The site on this target, a Rieske domain-containing protein from Sordariales, poses a problem of mixed chemistry. Its strands expose greasy side chains beside acidic ones, and the neighbouring loops carry several arginines, so a binder must cover a hydrophobic patch while accommodating charges of both signs.

Target sequence: MNFLSAFRTPTRPEAQWFKVGLASSFPDLGLDEEDTHTLAHTRTCNANTSPGCKVFHVPKDDPSSGNEVPVPENEATGDMTDQVLVFQRKGTFHAIDHQCPHSSFPLSQGMPFDIEDFGIVLSAGITCPKHGWSFDLFSGRADRGNYRLKVWEVQLRDPADGALDKEVWVRRKQRMG

The starting binder, a 71-residue miniprotein with three helices: QSLQYYYEQYKYYRARGSEDAKQSAKYYFRMYRFVRRARRRYLRKLLGLDNEEEAEKEDEKEDQEDEEEEQ

Co-folded model of the target and the binder:
């Protein structure tokens, strides 16, 4: 019954960061010759639910208290609000809302791709399989309609112990004033 | 095979009257817009003009101009 406390004590100077793990714990997707996999069903292992991405519940009122949740095997199950989908592709980390903004379908079932012109990779996108809408992974802009995918900020940090691996941190984009 | 190709295909199909041509025109205009936005953001990044709020405002202005052109 903590629903009321989430709305009664808002203090929002800046969105807080949440650590999602070490960079090495995310496979670098899109380097394989066959680049048609969904984020949830990569070629690494068929026995696991999400070897190519991770999903986290990140409460708006206390982002540091977030936790990893299972990647769904199929269409949406339960409430996916406040969930962030995190993955690495072609050396870039992406963090986006888990729900398609058009249909609420889990974007972990989506297929990422390069947006190219004259063989130059300009950006990257993801296609939601529910209705085939595509979204730019950097701008959040859709290919049709006026829906916007919320794209989260990503920061790579050096770990305190001096290891070469990086910590991956995410947060919601802050409101612009 | 470029941004210009998508626009030329859109114009070609827009000029035809069949329902299949209307669907093709919609597809090519969507591709044209999607790639154009990505190209504009890519060029801004190369020039050090990396302001997300200004980029968003420019995208909205382009959307309005595109809606007028499609009419």
């Amino acid at each position: 019954m903590n629903f009321l406390s989430a709305f009664r004590t808002p203090t929002r100077p800046e969105a807080q960061w949440f650590k999602v793990g070490l960079a090495s714990s995310f496979p670098d997707l899109g380097l394989d010759e066959e680049d048609t996999h969904t984020l949830a069903h990569t070629r690494t292992c068929n026995a696991n639910t999400s070897p190519g991405c991770k999903v986290f519940h990140v409460p708006k009122d206390d982002p540091s208290s977030g936790n990893e949740v299972p990647v769904p095997e199929n269409e949406a199950t339960g409430d996916m609000t406040d969930q962030v989908l995190v993955f690495q592709r072609k050396g870039t980390f992406h963090a986006i809302d888990h729900q398609c903004p058009h249909s609420s379908f889990p974007l972990s079932q989506g297929m990422p791709f390069d947006i190219e012109d004259f063989g130059i990779v300009l950006s990257a996108g993801i296609t939601c399989p529910k209705h085939g809408w595509s979204f730019d992974l950097f701008s959040g802009r859709a290919d049709r309609g006026n829906y916007r995918l919320k794209v989260w900020e990503v920061q790579l940090r050096d770990p305190a112990d001096g290891a070469l691996d990086k910590e991956v941190w995410v947060r919601r984009k802050q409101r612009m004033g | 095979q470029s941004l210009q190709y998508y626009y030329e295909q859109y114009k070609y199909y827009r000029a035809r009257g069949s329902e299949d041509a209307k669907q093709s025109a919609k597809y090519y205009f969507r591709m044209y817009r999607f790639v154009r936005r990505a190209r504009r953001r890519y060029l801004r990044k190369l020039l050090g003009l990396d302001n997300e709020e200004e980029a968003e405002k420019e995208d909205e202005k382009e959307d309005q101009e595109d809606e007028e052109e499609e009419q």

All structures and binding outcomes here come from computation, and none has been measured.

## Trial 1: Position 34

Phe34→Arg is predicted to be severely damaging. In the starting binder, Phe34 on helix 2 lies against the target's Phe113, Ile115 and Ser134 to Asp136, and reaches Ala142 and Asp143. With arginine, no reliable complex emerges. Burying a charge against this partly hydrophobic floor probably costs more than the nearby aspartates repay.

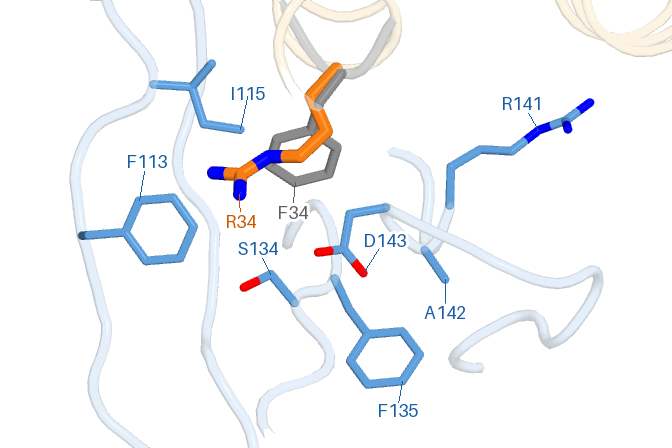
Phe34→Arg laid onto the earlier pose near Phe113, Ile115 and Phe135, with the old side chain gray, the new orange and target residues blue. The close-ups each come from a single predicted structure, whose polar contacts are dashed; the description keeps to bonds found in a majority of the models.

## Trial 2: Position 34 again

Phe34→Met is superior by the score and enters the working design. Methionine keeps most of the ring's partners, giving up the target's Ile115 and Ala142. Meanwhile, the binder's Gln1 and Ser2 gain backbone hydrogen bonds with target Asp117. A flexible nonpolar chain may fit this floor more comfortably than a rigid ring.

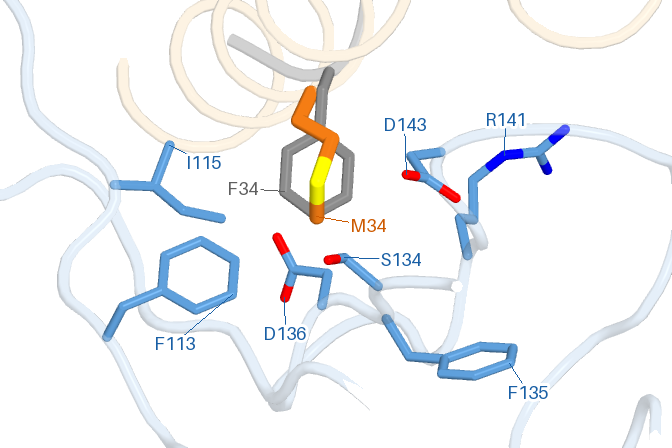
Phe34→Met among target Phe113, Ile115, Phe135 and Asp143.

## Trial 3: Position 56

Glu56→Trp is tolerated, with no real predicted change, and is not kept. On helix 3, a salt bridge to target Arg148 gives way to packing against Gly140, Arg141 and Arg148, and binder Asp59 loses its bridge to Arg141. The added surface seems roughly to offset the lost charge pairs.

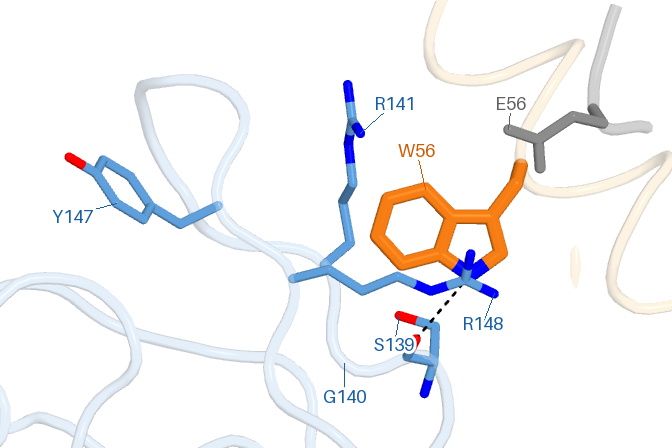
Glu56→Trp beside target Gly140, Arg141 and Arg148.

## Trial 4: Positions 30, 56 and 67

Together, Arg30→Gln, Glu56→Pro and Glu67→Lys are inferior by the score and are dropped. Gln30 still rests against the target's Asp143 and Arg144, replacing a like-charge encounter with a hydrogen bond to Arg144. Pro56, however, forfeits the Arg148 bridge and could disturb helix 3, while Lys67 only grazes target Asn146. The blame cannot be assigned to one edit.

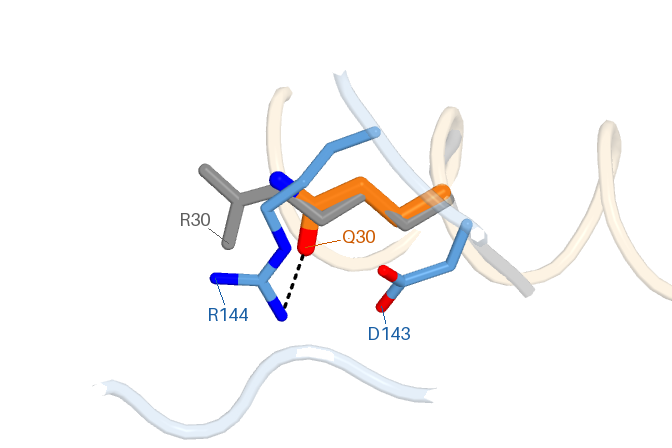
Arg30→Gln beside target Asp143 and Arg144.

## Trial 5: Position 63

The prediction for Asp63→Met is neutral, so aspartate stays. Its salt bridge from helix 3 to target Arg141 becomes packing against Arg141 and Asn146. As at position 56, this edge appears to accept either kind of contact.

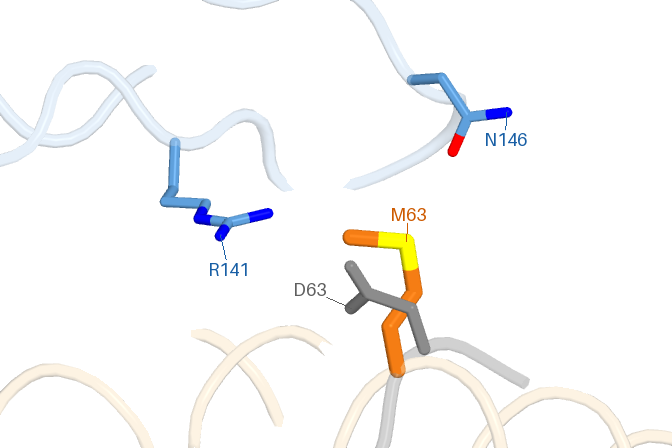
Asp63→Met near target Arg141 and Asn146.

## Trial 6: Position 52

Glu52→Leu is predicted to be tolerated but brings no gain, and the working design stands. Neither side chain at this helix 3 position engages the target consistently, which probably explains the indifference.

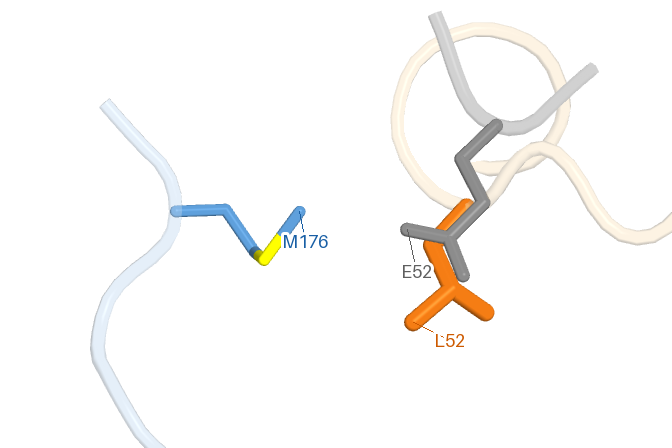
Glu52→Leu with target Met176.

## Trial 7: Positions 2, 30 and 38

Combining Ser2→Tyr, Arg30→Trp and Ala38→Gln is far inferior by the score, and all are discarded. Previously, Ser2 hydrogen-bonded with the target's Glu116 and Asp117, Arg30 leaned on Asp143 and Arg144, and Ala38 met Ile115. The variant has no dependable placement. Crowding is plausible, particularly where a small alanine faced a hydrophobic strand, but no edit is isolated.

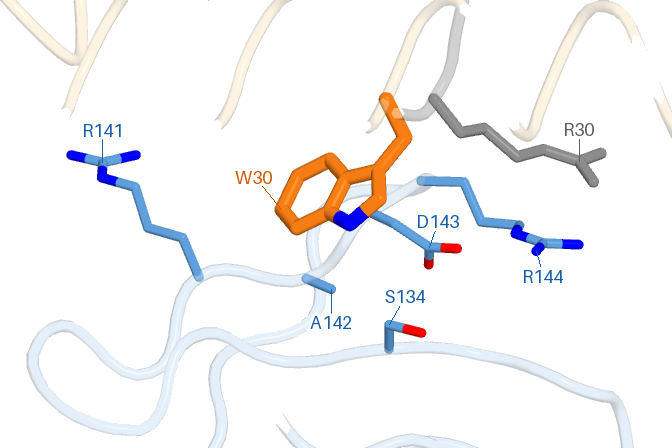
Arg30→Trp near target Ala142, Asp143 and Arg144.

## Trial 8: Position 30

On its own, Arg30→Ser is predicted to be damaging, so arginine remains. Serine touches target Asp143 but no longer Arg144, and binder Gln1 loses its hydrogen bond to Asp117. Arginine's reach along this loop may be worth more than relief from the neighbouring positive charge.

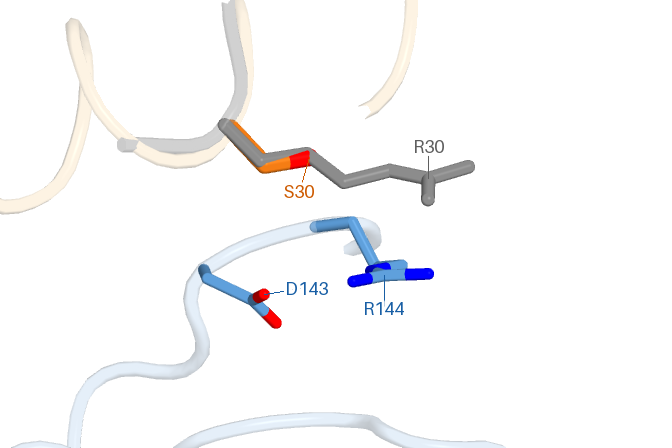
Arg30→Ser beside target Asp143 and Arg144.

## Trial 9: Position 1

Gln1→Lys is predicted to be advantageous and is carried forward. The first residue trades its hydrogen bond to target Asp117 for a backbone-to-backbone bond with Phe118, whose packing partner becomes binder Ser2. On helix 3, Asp59 and Glu62 gain polar contacts with target Arg141. The lysine makes no salt bridge, so the benefit may reflect a resettled binder.

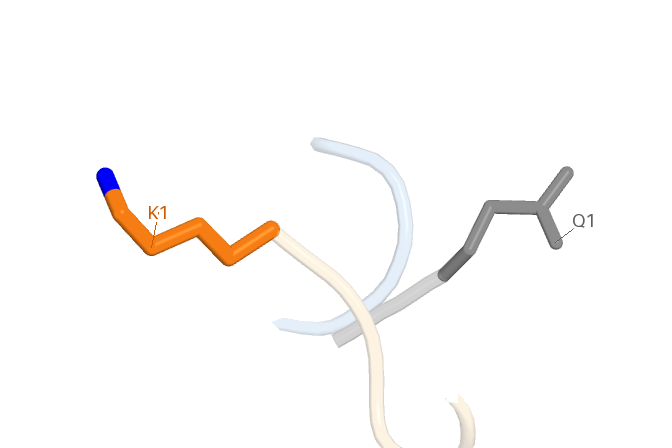
Gln1→Lys, with the old binder laid onto the new pose and no target residue near enough to draw.

## Trial 10: Positions 4, 27 and 44

Gln4→Glu, Tyr27→His and Arg44→Phe are jointly superior by the score, and all join the working design. None of these positions had a stable target contact, and the only new one puts Glu4 near the like-charged Asp117. Elsewhere, binder Ala38 shifts from target Ile115 to Leu122, and Glu56 gains a bridge to Arg141. The contacts do not clearly explain the gain or single out an edit.

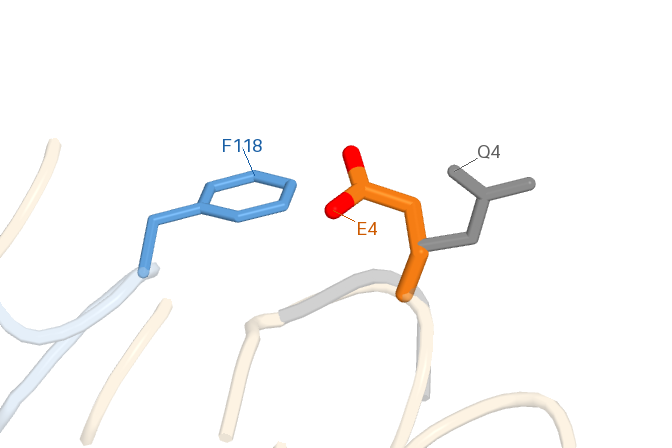
Gln4→Glu near target Phe118.

## Trial 11: Positions 33, 34 and 59

The set Arg33→Ala, Met34→Val and Asp59→Asn is predicted to be damaging and is left behind. Ala33 loses arginine's hydrogen bond to the target's Asp143 backbone, and Asn59 loses the Arg141 salt bridge. Val34 reaches only Ile115 and Asp143, abandoning Phe113 and Ser134 to Asp136. An underfilled central patch is a reasonable suspect, though the effects are entangled.

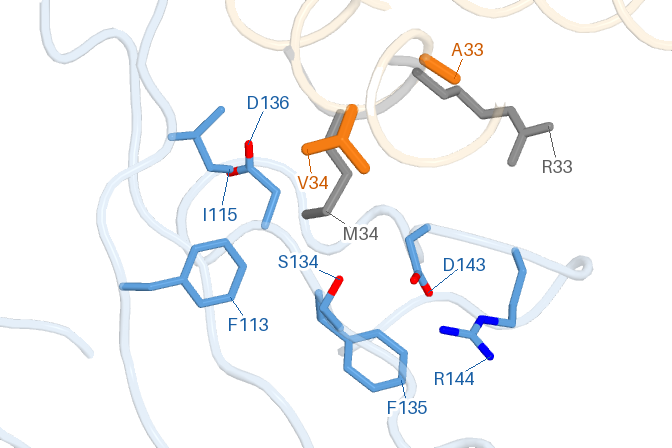
Met34→Val and Arg33→Ala with target Phe113, Ile115, Phe135 and Asp143.

## Trial 12: Positions 4, 30 and 39

With Glu4→Phe, Arg30→Ser and Arg39→Lys, the binder is far inferior by the score, and none is retained. Phe4 finds no lasting partner, and Ser30 again lets go of target Arg144. Lys39 preserves the Asp117 bridge and touches Leu122, which binder Ala38 leaves. Ser30 was harmful alone and probably contributes, but these modest contact changes hardly explain so large a drop.

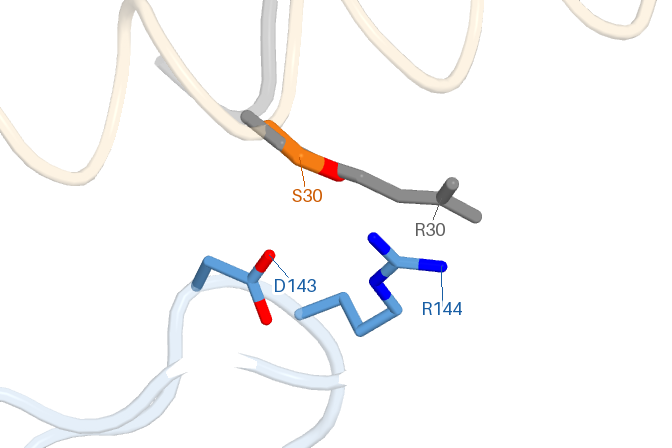
Arg30→Ser with target Asp143 and Arg144.

## Trial 13: Position 33

Arg33→Ile proves advantageous in the prediction and is adopted. Isoleucine on helix 2 surrenders the hydrogen bond to the target's Asp143 backbone and only brushes that residue. Next door, Met34 gains target Ile115, while on helix 3 Glu56 settles against Arg141 as Asp59 loses its bridge there. Removing a positive charge near an arginine-rich loop may help the helix seat.

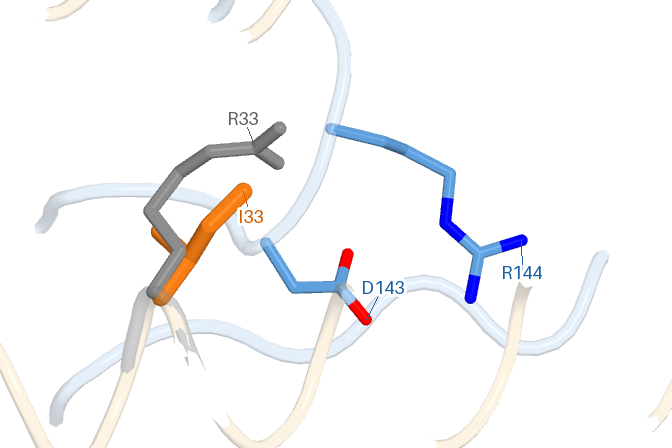
Arg33→Ile near target Asp143 and Arg144.

## Trial 14: Position 37

Arg37→Leu is predicted to be heavily damaging and is rejected. Arg37, on helix 2, lies along target Arg141 despite their shared charge and hydrogen-bonds to the Ala142 backbone. With leucine, the binder cannot be placed convincingly. Leucine is shorter and has no side-chain donor, suggesting that this arginine anchors the loop in a way Arg33 did not.

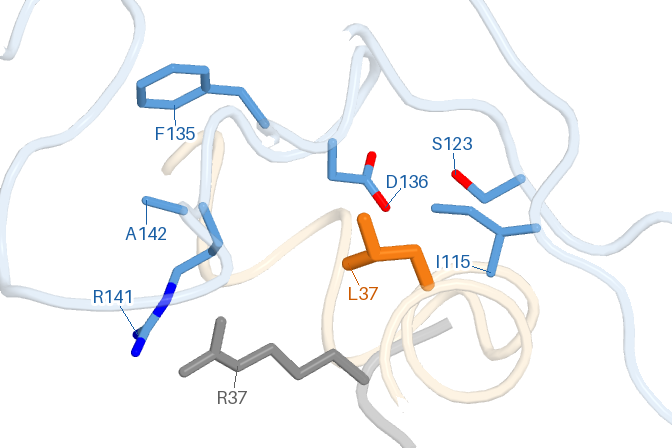
Arg37→Leu laid onto the earlier pose near target Asp136, Arg141 and Ala142.

## Trial 15: Position 59

By the score, Asp59→Glu is inferior, so aspartate is retained. Where Asp59 scarcely met target Arg141, glutamate rests against it, makes a backbone hydrogen bond with it and bridges to Arg148. But binder Glu56 loses Arg141, and Ala38 loses Leu122. The longer acid may simply compete with its neighbour and displace useful contacts.

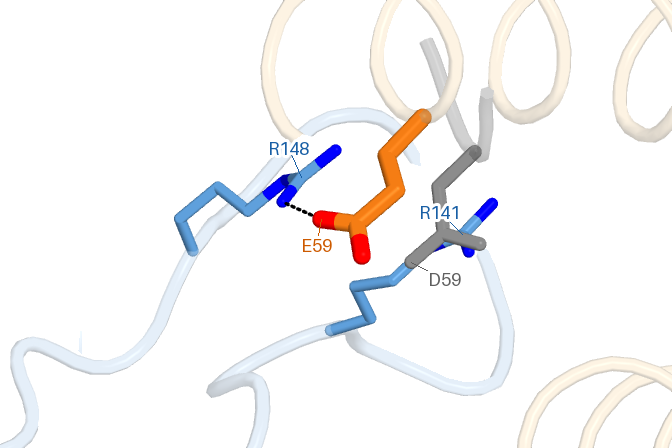
Asp59→Glu, with the old binder laid onto the new pose, beside target Arg141 and Arg148.

## What the target wants

The best design comes from trial 13 and carries Gln1→Lys, Gln4→Glu, Tyr27→His, Arg33→Ile, Phe34→Met and Arg44→Phe. It is far superior to the start by the score, with a confidently modelled interface.

Its sequence: KSLEYYYEQYKYYRARGSEDAKQSAKHYFRMYIMVRRARRRYLFKLLGLDNEEEAEKEDEKEDQEDEEEEQ

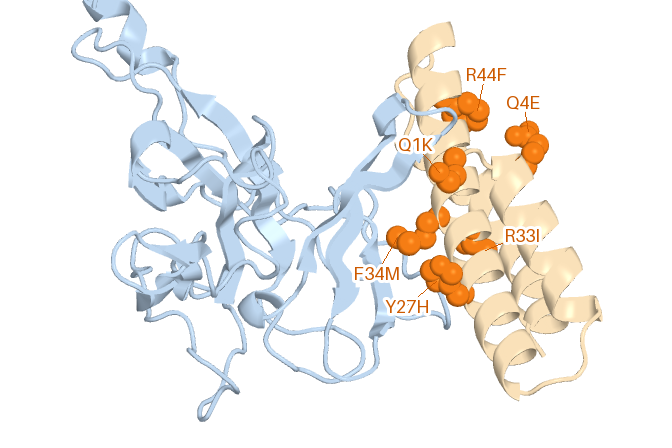
The final complex, target pale blue and binder pale orange, with side chains changed from the start as orange spheres.

The predictions favor an interface built on helix 2. Position 34 wants a long nonpolar side chain, best of those tried methionine, over the target's Phe113, Ile115 and Phe135. Arginine is favored at 37 for the Ala142 backbone and at 30 for the Asp143–Arg144 loop, while isoleucine is preferred to arginine at 33. Binder Val35, Ala38 and Tyr42 cover target Ile115 and Leu122, and Arg39 pairs with Asp117, though these were not tested singly.

At the edges, the binder's N-terminus, preferably lysine, holds target Asp117 and Phe118 largely through its backbone. Acids at 56 and 63 meet the target's Arg141 and Arg148, although a nonpolar replacement at either was tolerated. The predictions argue against arginine at 34, shortening 30 or 37, and lengthening Asp59, and they give no reason to remove an arginine merely because it faces another.